Side-chain swaps in a minibinder against a peroxiredoxin

The site on this peroxiredoxin poses a problem of mixed chemistry: aromatic rings, spread over loops and a short helical stretch, lie among amides and backbone groups. A binder must cover the rings without stranding their polar neighbors. All structures and binding changes described here are computed, and none is measured.

Target sequence: MVQTGDSAPNISVKDQNDKTFDLYEHAGKSVLLSFHPLAWTEFCAAHMKSLEDNRSVILENNCVPVGISVNFVPYKSAWAQSIGIQETPLLCDFWPQGAVAMKYGIFGDANGFSERANIIVDERQRVVFVKVYPVHSVPDIREIISFLKQ

Starting binder sequence: SNSFRRILLELYDFSKRGGADKPLAKKYFDQFGDKAEDMLEAYGNDPDLDPDSKKFLKEFVKKVDNGASAKELKKFVKDNEDLLKRLQ

Here is the predicted structure of the unmutated complex.
């Protein structure tokens, strides 16, 4: 698992709108990587909605929030629409399955999906925050906002 | 590997929840078919790959390549639901 102080592995995958997100192209900004197990579950919906609902304050603190799961682009697109995600990129770690989650050390081989985690990468592509949460929980976004304001 | 399991389980879930929207279903099945061909090439030598899952995926790809409609592909997924439920 990635640890605070590590160089962040690069990410270059499609979001739910079939647009490429490249982590290293966001140099100069922090990035909140919010990993979740699977689309179309209640806890995952609440986790992603917390990013969308708090997007303004996260951006004001020079941070870009993104969600990540193993689901394919059209499946994620339908899901984003159904739960009201308008601006937040939902990255599709589909092929190779969970390759991003594997690089970050949070892929569950037995289940075929990632842990639930919030990871912050700073402006110089260093990992500065790592927390894994119970799968059946919704992370409190205020924890992230407090961290960003330090 | 559990990657094939998860991929087939998503296909199954999509066929149940999203399949009524024909444009979305066509987009998903066409794009899935393209990726499934890559998956079969990459994972074809995986000794843990379930033979029934591999056969199902090969037949799915063949149907997509032959221009199967979204309705025909939904039926194919449903006709194989005993396999797909076993993966859960």
């Amino acid at each position: 698992m990635v640890q605070t102080g590590d160089s962040a592995p690069n990410i270059s995958v499609k979001d739910q709108n079939d647009k490429t997100f490249d982590l290293y192209e966001h140099a100069g900004k922090s990035v909140l990587l919010s990993f979740h197990p699977l689309a179309w579950t209640e806890f995952c919906a609440a986790h992603m909605k917390s990013l969308e609902d708090n997007r303004s304050v996260i951006l004001e603190n020079n941070c870009v929030p993104v969600g990540i799961s193993v689901n394919f682009v059209p499946y994620k697109s339908a899901w984003a629409q159904s739960i009201g995600i308008q601006e937040t990129p939902l990255l599709c770690d589909f092929w190779p399955q969970g390759a991003v989650a594997m690089k970050y050390g949070i892929f569950g081989d037995a289940n075929g999906f990632s842990e639930r985690a919030n990871i912050i990468v700073d402006e110089r592509q260093r990992v500065v925050f790592v927390k894994v949460y119970p799968v059946h929980s919704v992370p409190d976004i205020r924890e992230i906002i407090s961290f960003l304001k330090q | 590997s559990n990657s094939f399991r998860r991929i087939l389980l998503e296909l199954y879930d999509f066929s149940k929840r999203g399949g009524a929207d024909k444009p979305l279903a066509k987009k998903y099945f066409d794009q899935f078919g393209d990726k499934a061909e890559d998956m079969l090439e990459a994972y074809g030598n995986d000794p843990d790959l379930d033979p029934d899952s591999k056969k199902f995926l090969k037949e799915f790809v063949k149907k997509v390549d032959n221009g199967a409609s979204a309705k025909e592909l939904k039926k194919f997924v449903k006709d194989n639901e005993d396999l797909l439920k076993r993966l859960q």

The 88-residue binder faces the site mainly with helices 1 and 2. Each design makes swaps in the parent, the best binder up to that point, and is compared with it.

1. S3P/R6Q alters helix 1, where S3 touches target Q97, and R6 lies against target L38, G112 and F113 and hydrogen-bonds to the N111 backbone. The computed result is much weaker binding, with no reliable pose. Proline lacks a backbone NH and may disturb the start of the helix, but the two effects cannot be separated here.

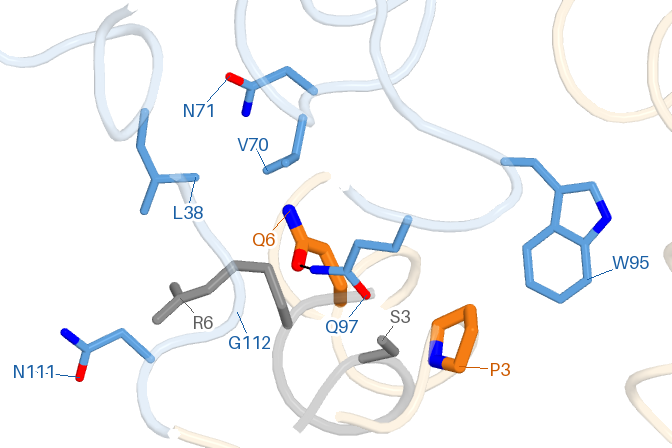
S3P/R6Q near target L38, Q97 and N111, with old side chains gray, new ones orange and target residues blue. Here and below, any dashes link polar atoms that lie close in one sampled model; only those that persist from model to model count as bonds in the text.

2. K35N/E72D shortens binder K35, which spans target F72, F94 and W95 from helix 2, and binder E72, which has no steady contact from helix 4. With these swaps, recognition of the target is predicted to improve, and both are carried forward. N35 touches only W95, while binder K27 gains target P74. Removing a charge from beside aromatic rings may help, although E72D could also contribute.

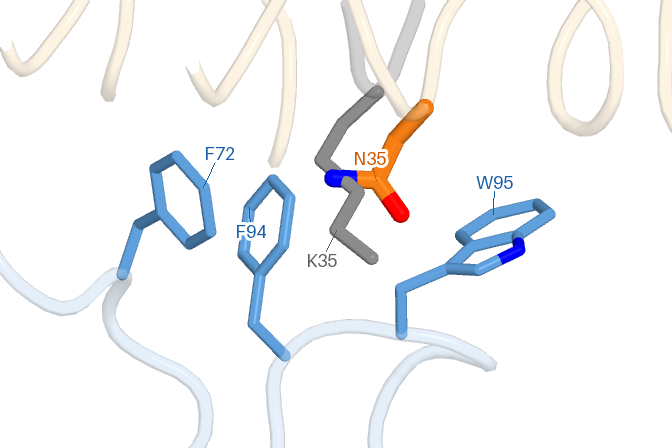
K35N beside target F72, F94 and W95.

3. D13Y/N35M replaces D13, a helix 1 residue that touches and hydrogen-bonds to target Y75, and N35, which touches target W95. The modelled hold on the target is far looser than the parent's, and placement becomes uncertain. A bulky ring may be unable to reproduce the aspartate's bond, though methionine could share the blame.

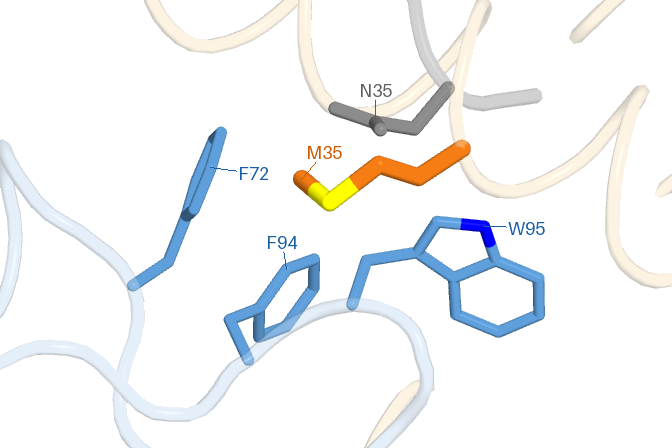
N35M, laid onto the parent's pose, beside target F72, F94 and W95.

4. I7Q/N35Y changes I7, which meets target F94, W95 and Q97 from helix 1, and again N35 at target W95. The pair is predicted to impair binding severely. Q7 hydrogen-bonds to the F94 backbone and keeps F94 and Q97 but loses W95, while Y35 reaches F72, F94 and W95. Binder N2 and K27 lose target N111 and P74, respectively. The new bond may not repay the burial of a polar amide among rings.

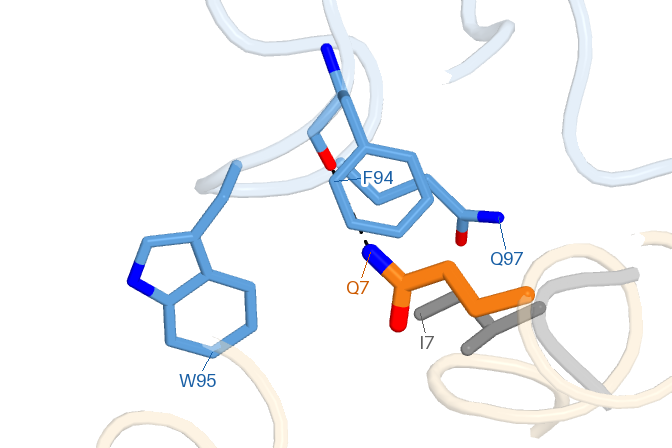
I7Q beside target F94, W95 and Q97.

5. N2L/E10L removes two polar side chains. Loop residue N2 touches target A110 and N111 and bonds to the A110 backbone. On helix 1, E10 touches target N71, F72 and Y75, hydrogen-bonding to N71 and the F72 backbone. Computed binding is much weaker, and no dependable pose emerges. Leucine side chains cannot hydrogen-bond, so they plausibly leave the target's polar groups unpaired.

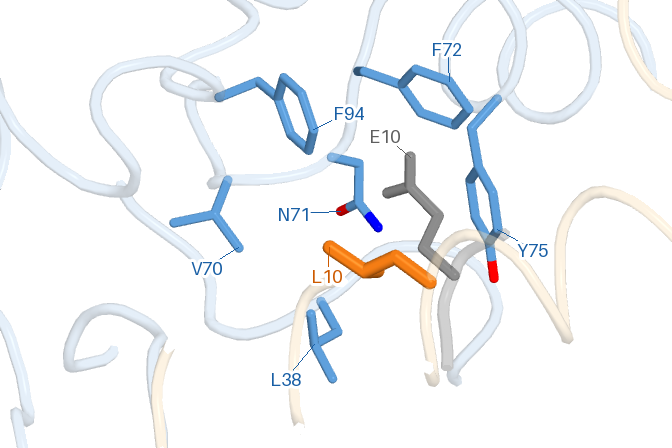
E10L near target N71, F72 and Y75.

6. F32Y/M39P alters helix 2, where F32 contacts target F94 and M39 covers target F94 and W95. With these swaps, predicted recognition deteriorates sharply, and the binder finds no convincing position. Proline within a helix probably distorts it, and the added hydroxyl at 32 may also suit this nonpolar patch poorly.

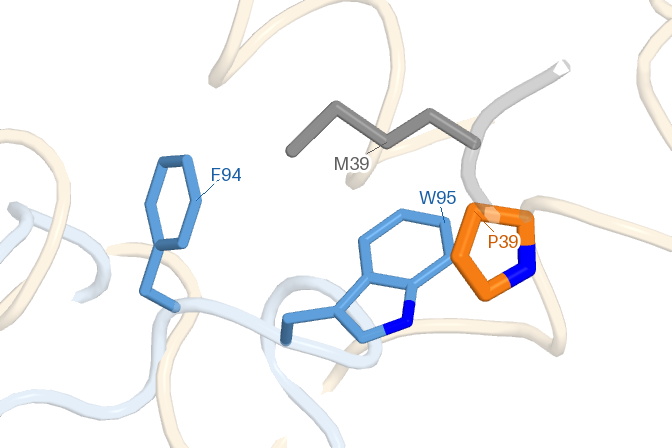
M39P, laid onto the parent's pose, beside target F94 and W95.

7. K27E/M39L reverses the charge of K27, which touches target P74 from helix 2, and introduces branching at M39, against target F94 and W95. The predicted hold is far looser, with no trustworthy pose. Leucine preserves hydrophobicity, so either its shape or the charge reversal could be responsible.

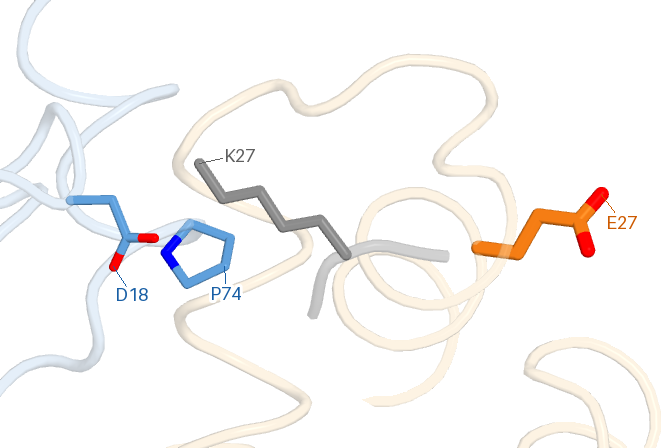
K27E, laid onto the parent's pose, with target D18 and P74.

8. K27E/M39Y repeats the charge reversal beside target P74 and puts a ring in place of the methionine on target F94 and W95. This is predicted to impair binding greatly, again leaving placement unresolved. Flexible methionine may fit these rings best, but K27E, shared with design 7, could explain both results.

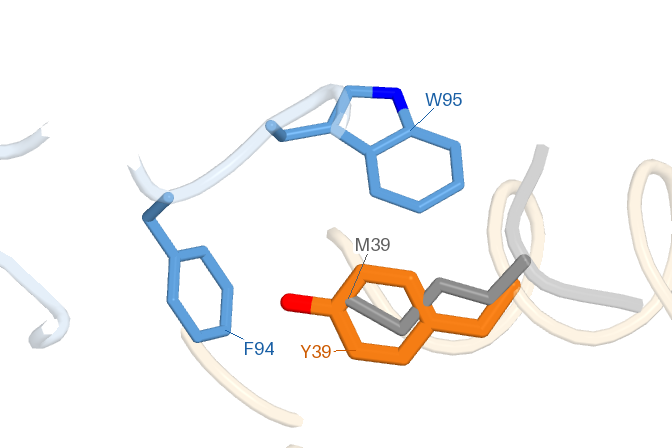
M39Y beside target F94 and W95.

9. R6Q/F29Y revisits R6, with its contacts to target L38, G112 and F113 and its bond to the N111 backbone, and changes F29, a helix 2 residue with no steady target contact. The computation gives tighter binding, and this design becomes the parent. Q6 retains the packing without the bond, and Y29 stays off the target. Neither swap can be credited alone, but arginine appears dispensable, which points toward S3P as the problem in design 1.

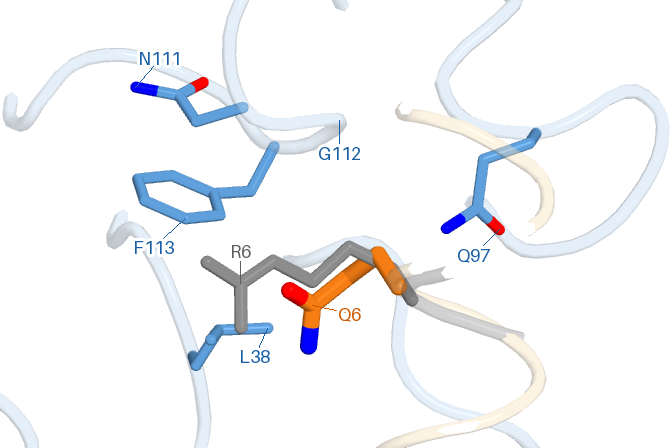
R6Q near target L38, N111, G112 and F113.

10. D13E/Y28D lengthens D13, the hydrogen-bond partner of target Y75, and replaces Y28, which rests on target F72, P74 and Y75 from helix 2. Should these swaps be made, recognition is expected to deteriorate greatly, and the model gives no secure pose. A small carboxylate is probably a poor substitute for a ring on this surface, and glutamate may also misplace the bond to Y75.

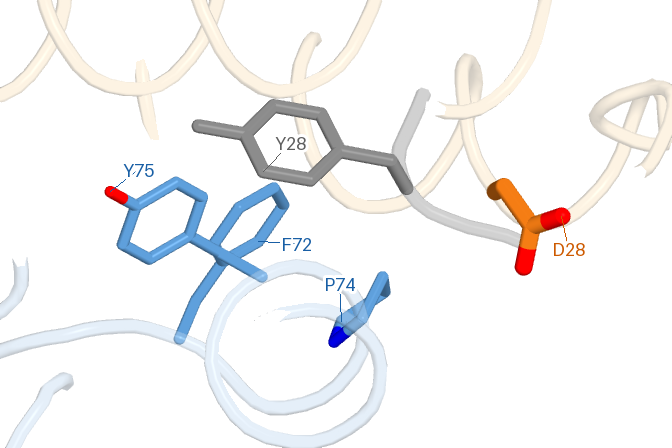
Y28D beside target F72, P74 and Y75.

11. Q6T/E10Y changes Q6, against target L38, G112 and F113, and E10, bonded to target N71 and the F72 backbone. The modelled hold is much looser, with no reliable placement. Threonine has less reach and favors helices less, while tyrosine removes the carboxylate. Together with design 5, this suggests that E10 matters, although neither design isolates it.

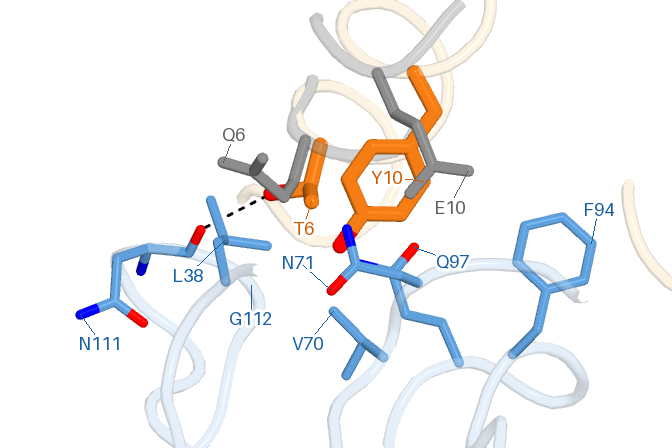
Q6T/E10Y near target L38, N71, N111 and G112.

12. Y28F/Q31M removes the hydroxyl of Y28, on target F72, P74 and Y75, and the amide of Q31, which touches target F72, V73 and F94 from helix 2 and bonds to the V73 backbone. The prediction is severely impaired binding, without a settled pose. Both swaps roughly preserve size, so lost polar groups are a plausible cause.

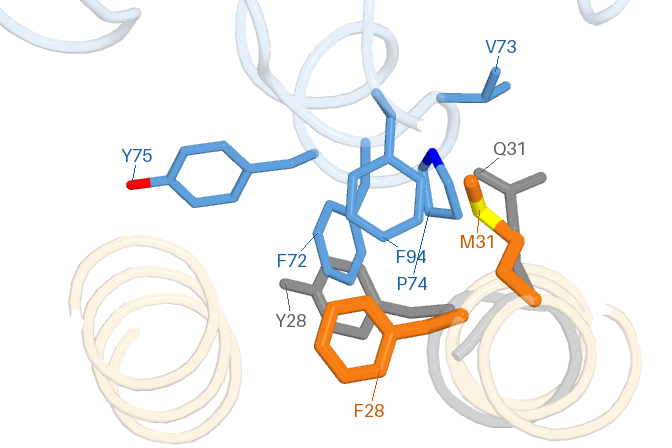
Y28F/Q31M beside target F72, V73, P74, Y75 and F94.

13. I7F/Y28M enlarges I7, now touching target F72 and Q97, and replaces the ring that Y28 lays on target F72, P74 and Y75. Computed binding is far weaker, and the binder's position is uncertain. Phenylalanine may crowd the interface, or methionine may fail to match tyrosine's flat face.

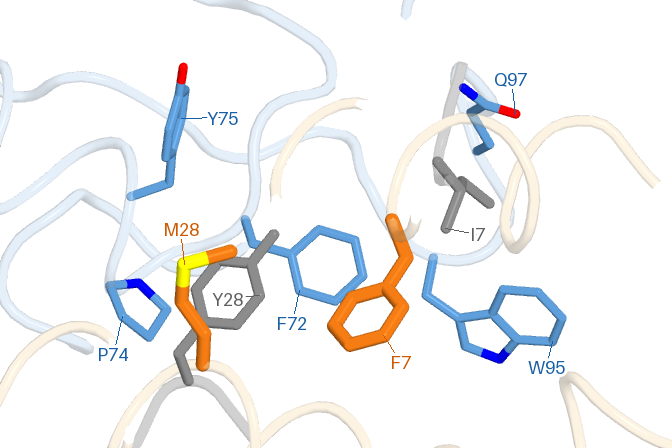
I7F/Y28M near target F72, P74, Y75 and Q97.

14. K26D/N35Y reverses the charge of K26, a helix 2 residue with no steady target contact, and enlarges N35 at target W95. With this pair, predicted recognition improves, and both swaps pass to the new parent. Y35 covers target F72, F94 and W95, binder F32 gains target F94, and binder N2 bonds to the target D109 backbone. Broader aromatic contact may help, as may K26D indirectly. Since Y35 is tolerated here, I7Q becomes the likelier liability in design 4.

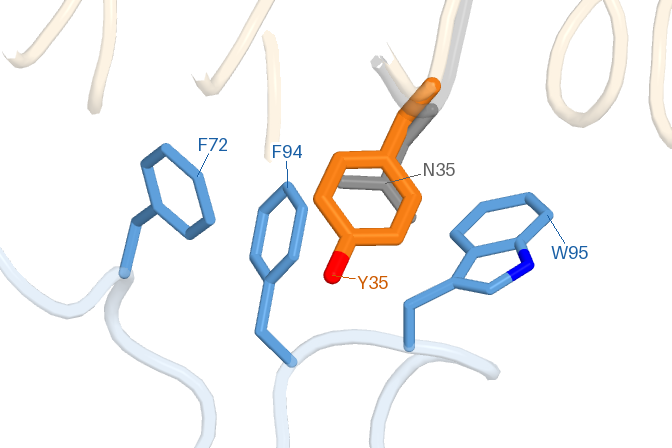
N35Y beside target F72, F94 and W95.

15. G18L/Y35N adds a side chain at G18 in helix 1, which has no steady target contact, and withdraws Y35 from target F72, F94 and W95. The predicted hold is tighter, and this design becomes the parent. L18 reaches target W40 and A78, while N35 touches only W95. Binder Q31 gains V73, F94 and a bond to the V73 backbone, whereas binder I7 and F32 lose F94 and N2 loses its D109 bond. Leucine plausibly covers unused hydrophobic surface, though the rearrangement around position 35 may contribute.

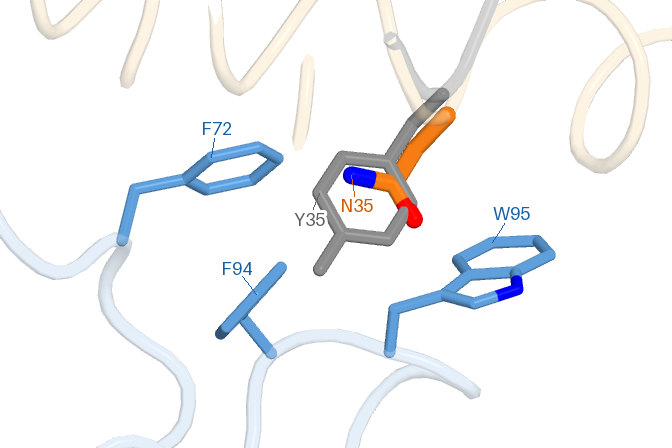
Y35N beside target F72, F94 and W95.

16. F32L/Y43A removes two rings from helix 2: F32, now on target F72, and Y43, on target W95. The pair probably impairs binding, according to the model. L32 touches F72 and F94, but A43 loses steady contact. Binder F4 gains W95, I7 gains F94 and Q6 bonds to the N111 backbone, while Q31 loses V73 and F94. These gains may not offset losing the tyrosine beside W95 and the Q31 backbone bond.

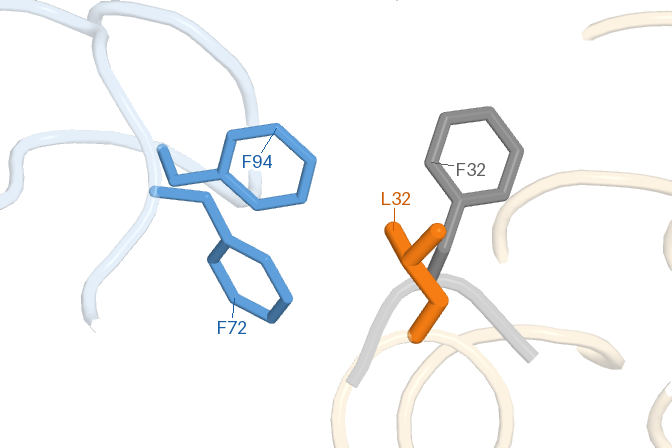
F32L beside target F72 and F94.

17. N35V/A42E changes two helix 2 residues that both touch target W95. The computed outcome is weaker binding. V35 reaches F72, F94 and W95, but E42 only grazes W95. Binder S3 adds a backbone bond to Q97, F4 gains W95 and I7 gains F94, while E10 loses packing against F72 and Q31 loses V73. A charge beside the tryptophan, or valine's modest helix propensity, could explain the decline.

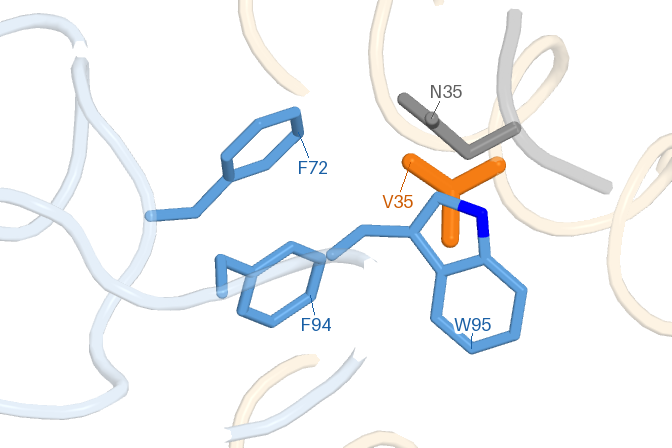
N35V beside target F72, F94 and W95.

18. L18H/L24K replaces L18, on target W40 and A78, and L24, which touches target P74 from helix 2. Should both swaps be made, predicted recognition deteriorates sharply. H18 keeps the same neighbors, and K24 shifts from P74 to A78. Contact alone seems insufficient, probably because polar side chains are costly to bury against this nonpolar surface.

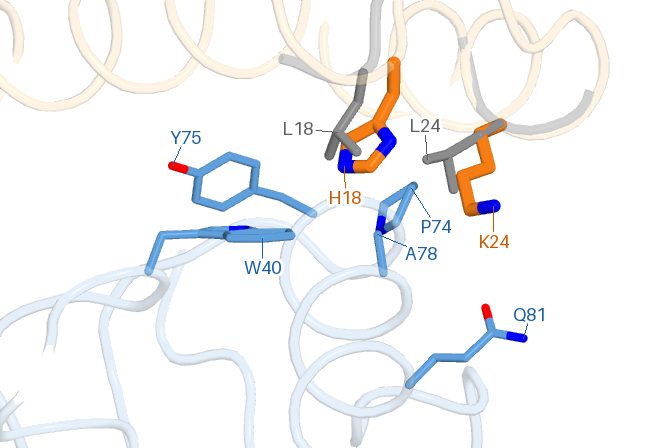
L18H/L24K near target W40, P74 and A78.

19. R17L/L24F changes R17, which lies against target W40 from helix 1, and enlarges L24 at target P74. The modelled hold is far looser, with no credible pose. Leucine may forfeit a favorable cation–ring interaction, or phenylalanine may be too bulky beside the proline.

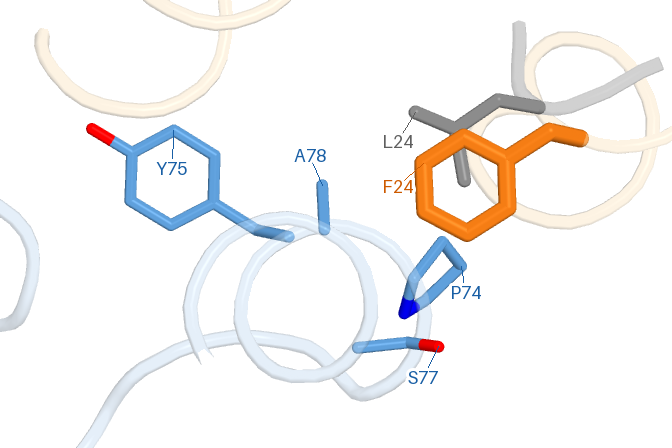
L24F near target P74, Y75 and A78.

The best binder overall is design 15, which carries R6Q/G18L/K26D/F29Y/K35N/E72D. It has a confidently modelled interface and is predicted to bind far better than the starting binder.

Final binder sequence: SNSFRQILLELYDFSKRLGADKPLADKYYDQFGDNAEDMLEAYGNDPDLDPDSKKFLKEFVKKVDNGASAKDLKKFVKDNEDLLKRLQ

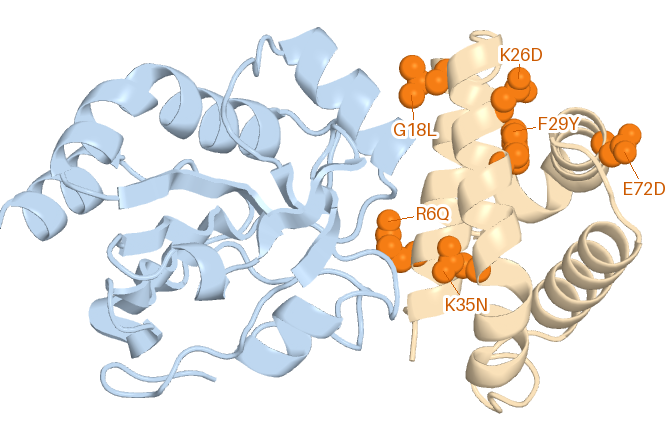
The final complex, with the target pale blue, the binder pale orange and side chains that differ from the start as orange spheres.

Because every design pairs two swaps, preferences at single positions remain inferences. The predictions favor nonpolar cover for the target's rings: binder I7, F32 and M39 around target F72, binder M39, A42 and Y43 around target W95, and binder F14 and Y28 on target Y75. They favor leucine at 18, against target W40 and A78, and at 24, against target P74, with R17 and K27 retained alongside. Position 35 accommodates asparagine or tyrosine, and glutamine suffices at 6.

The predictions also favor keeping the polar partners: binder E10 for target N71 and the F72 backbone, D13 for Y75, Q31 for the V73 backbone, and N2 for the D109–A110 backbone. They argue against proline in the contacting helices, hydrophobic replacements for these hydrogen-bonding residues, and polar or charged replacements at 7, 18, 24, 28 and 42.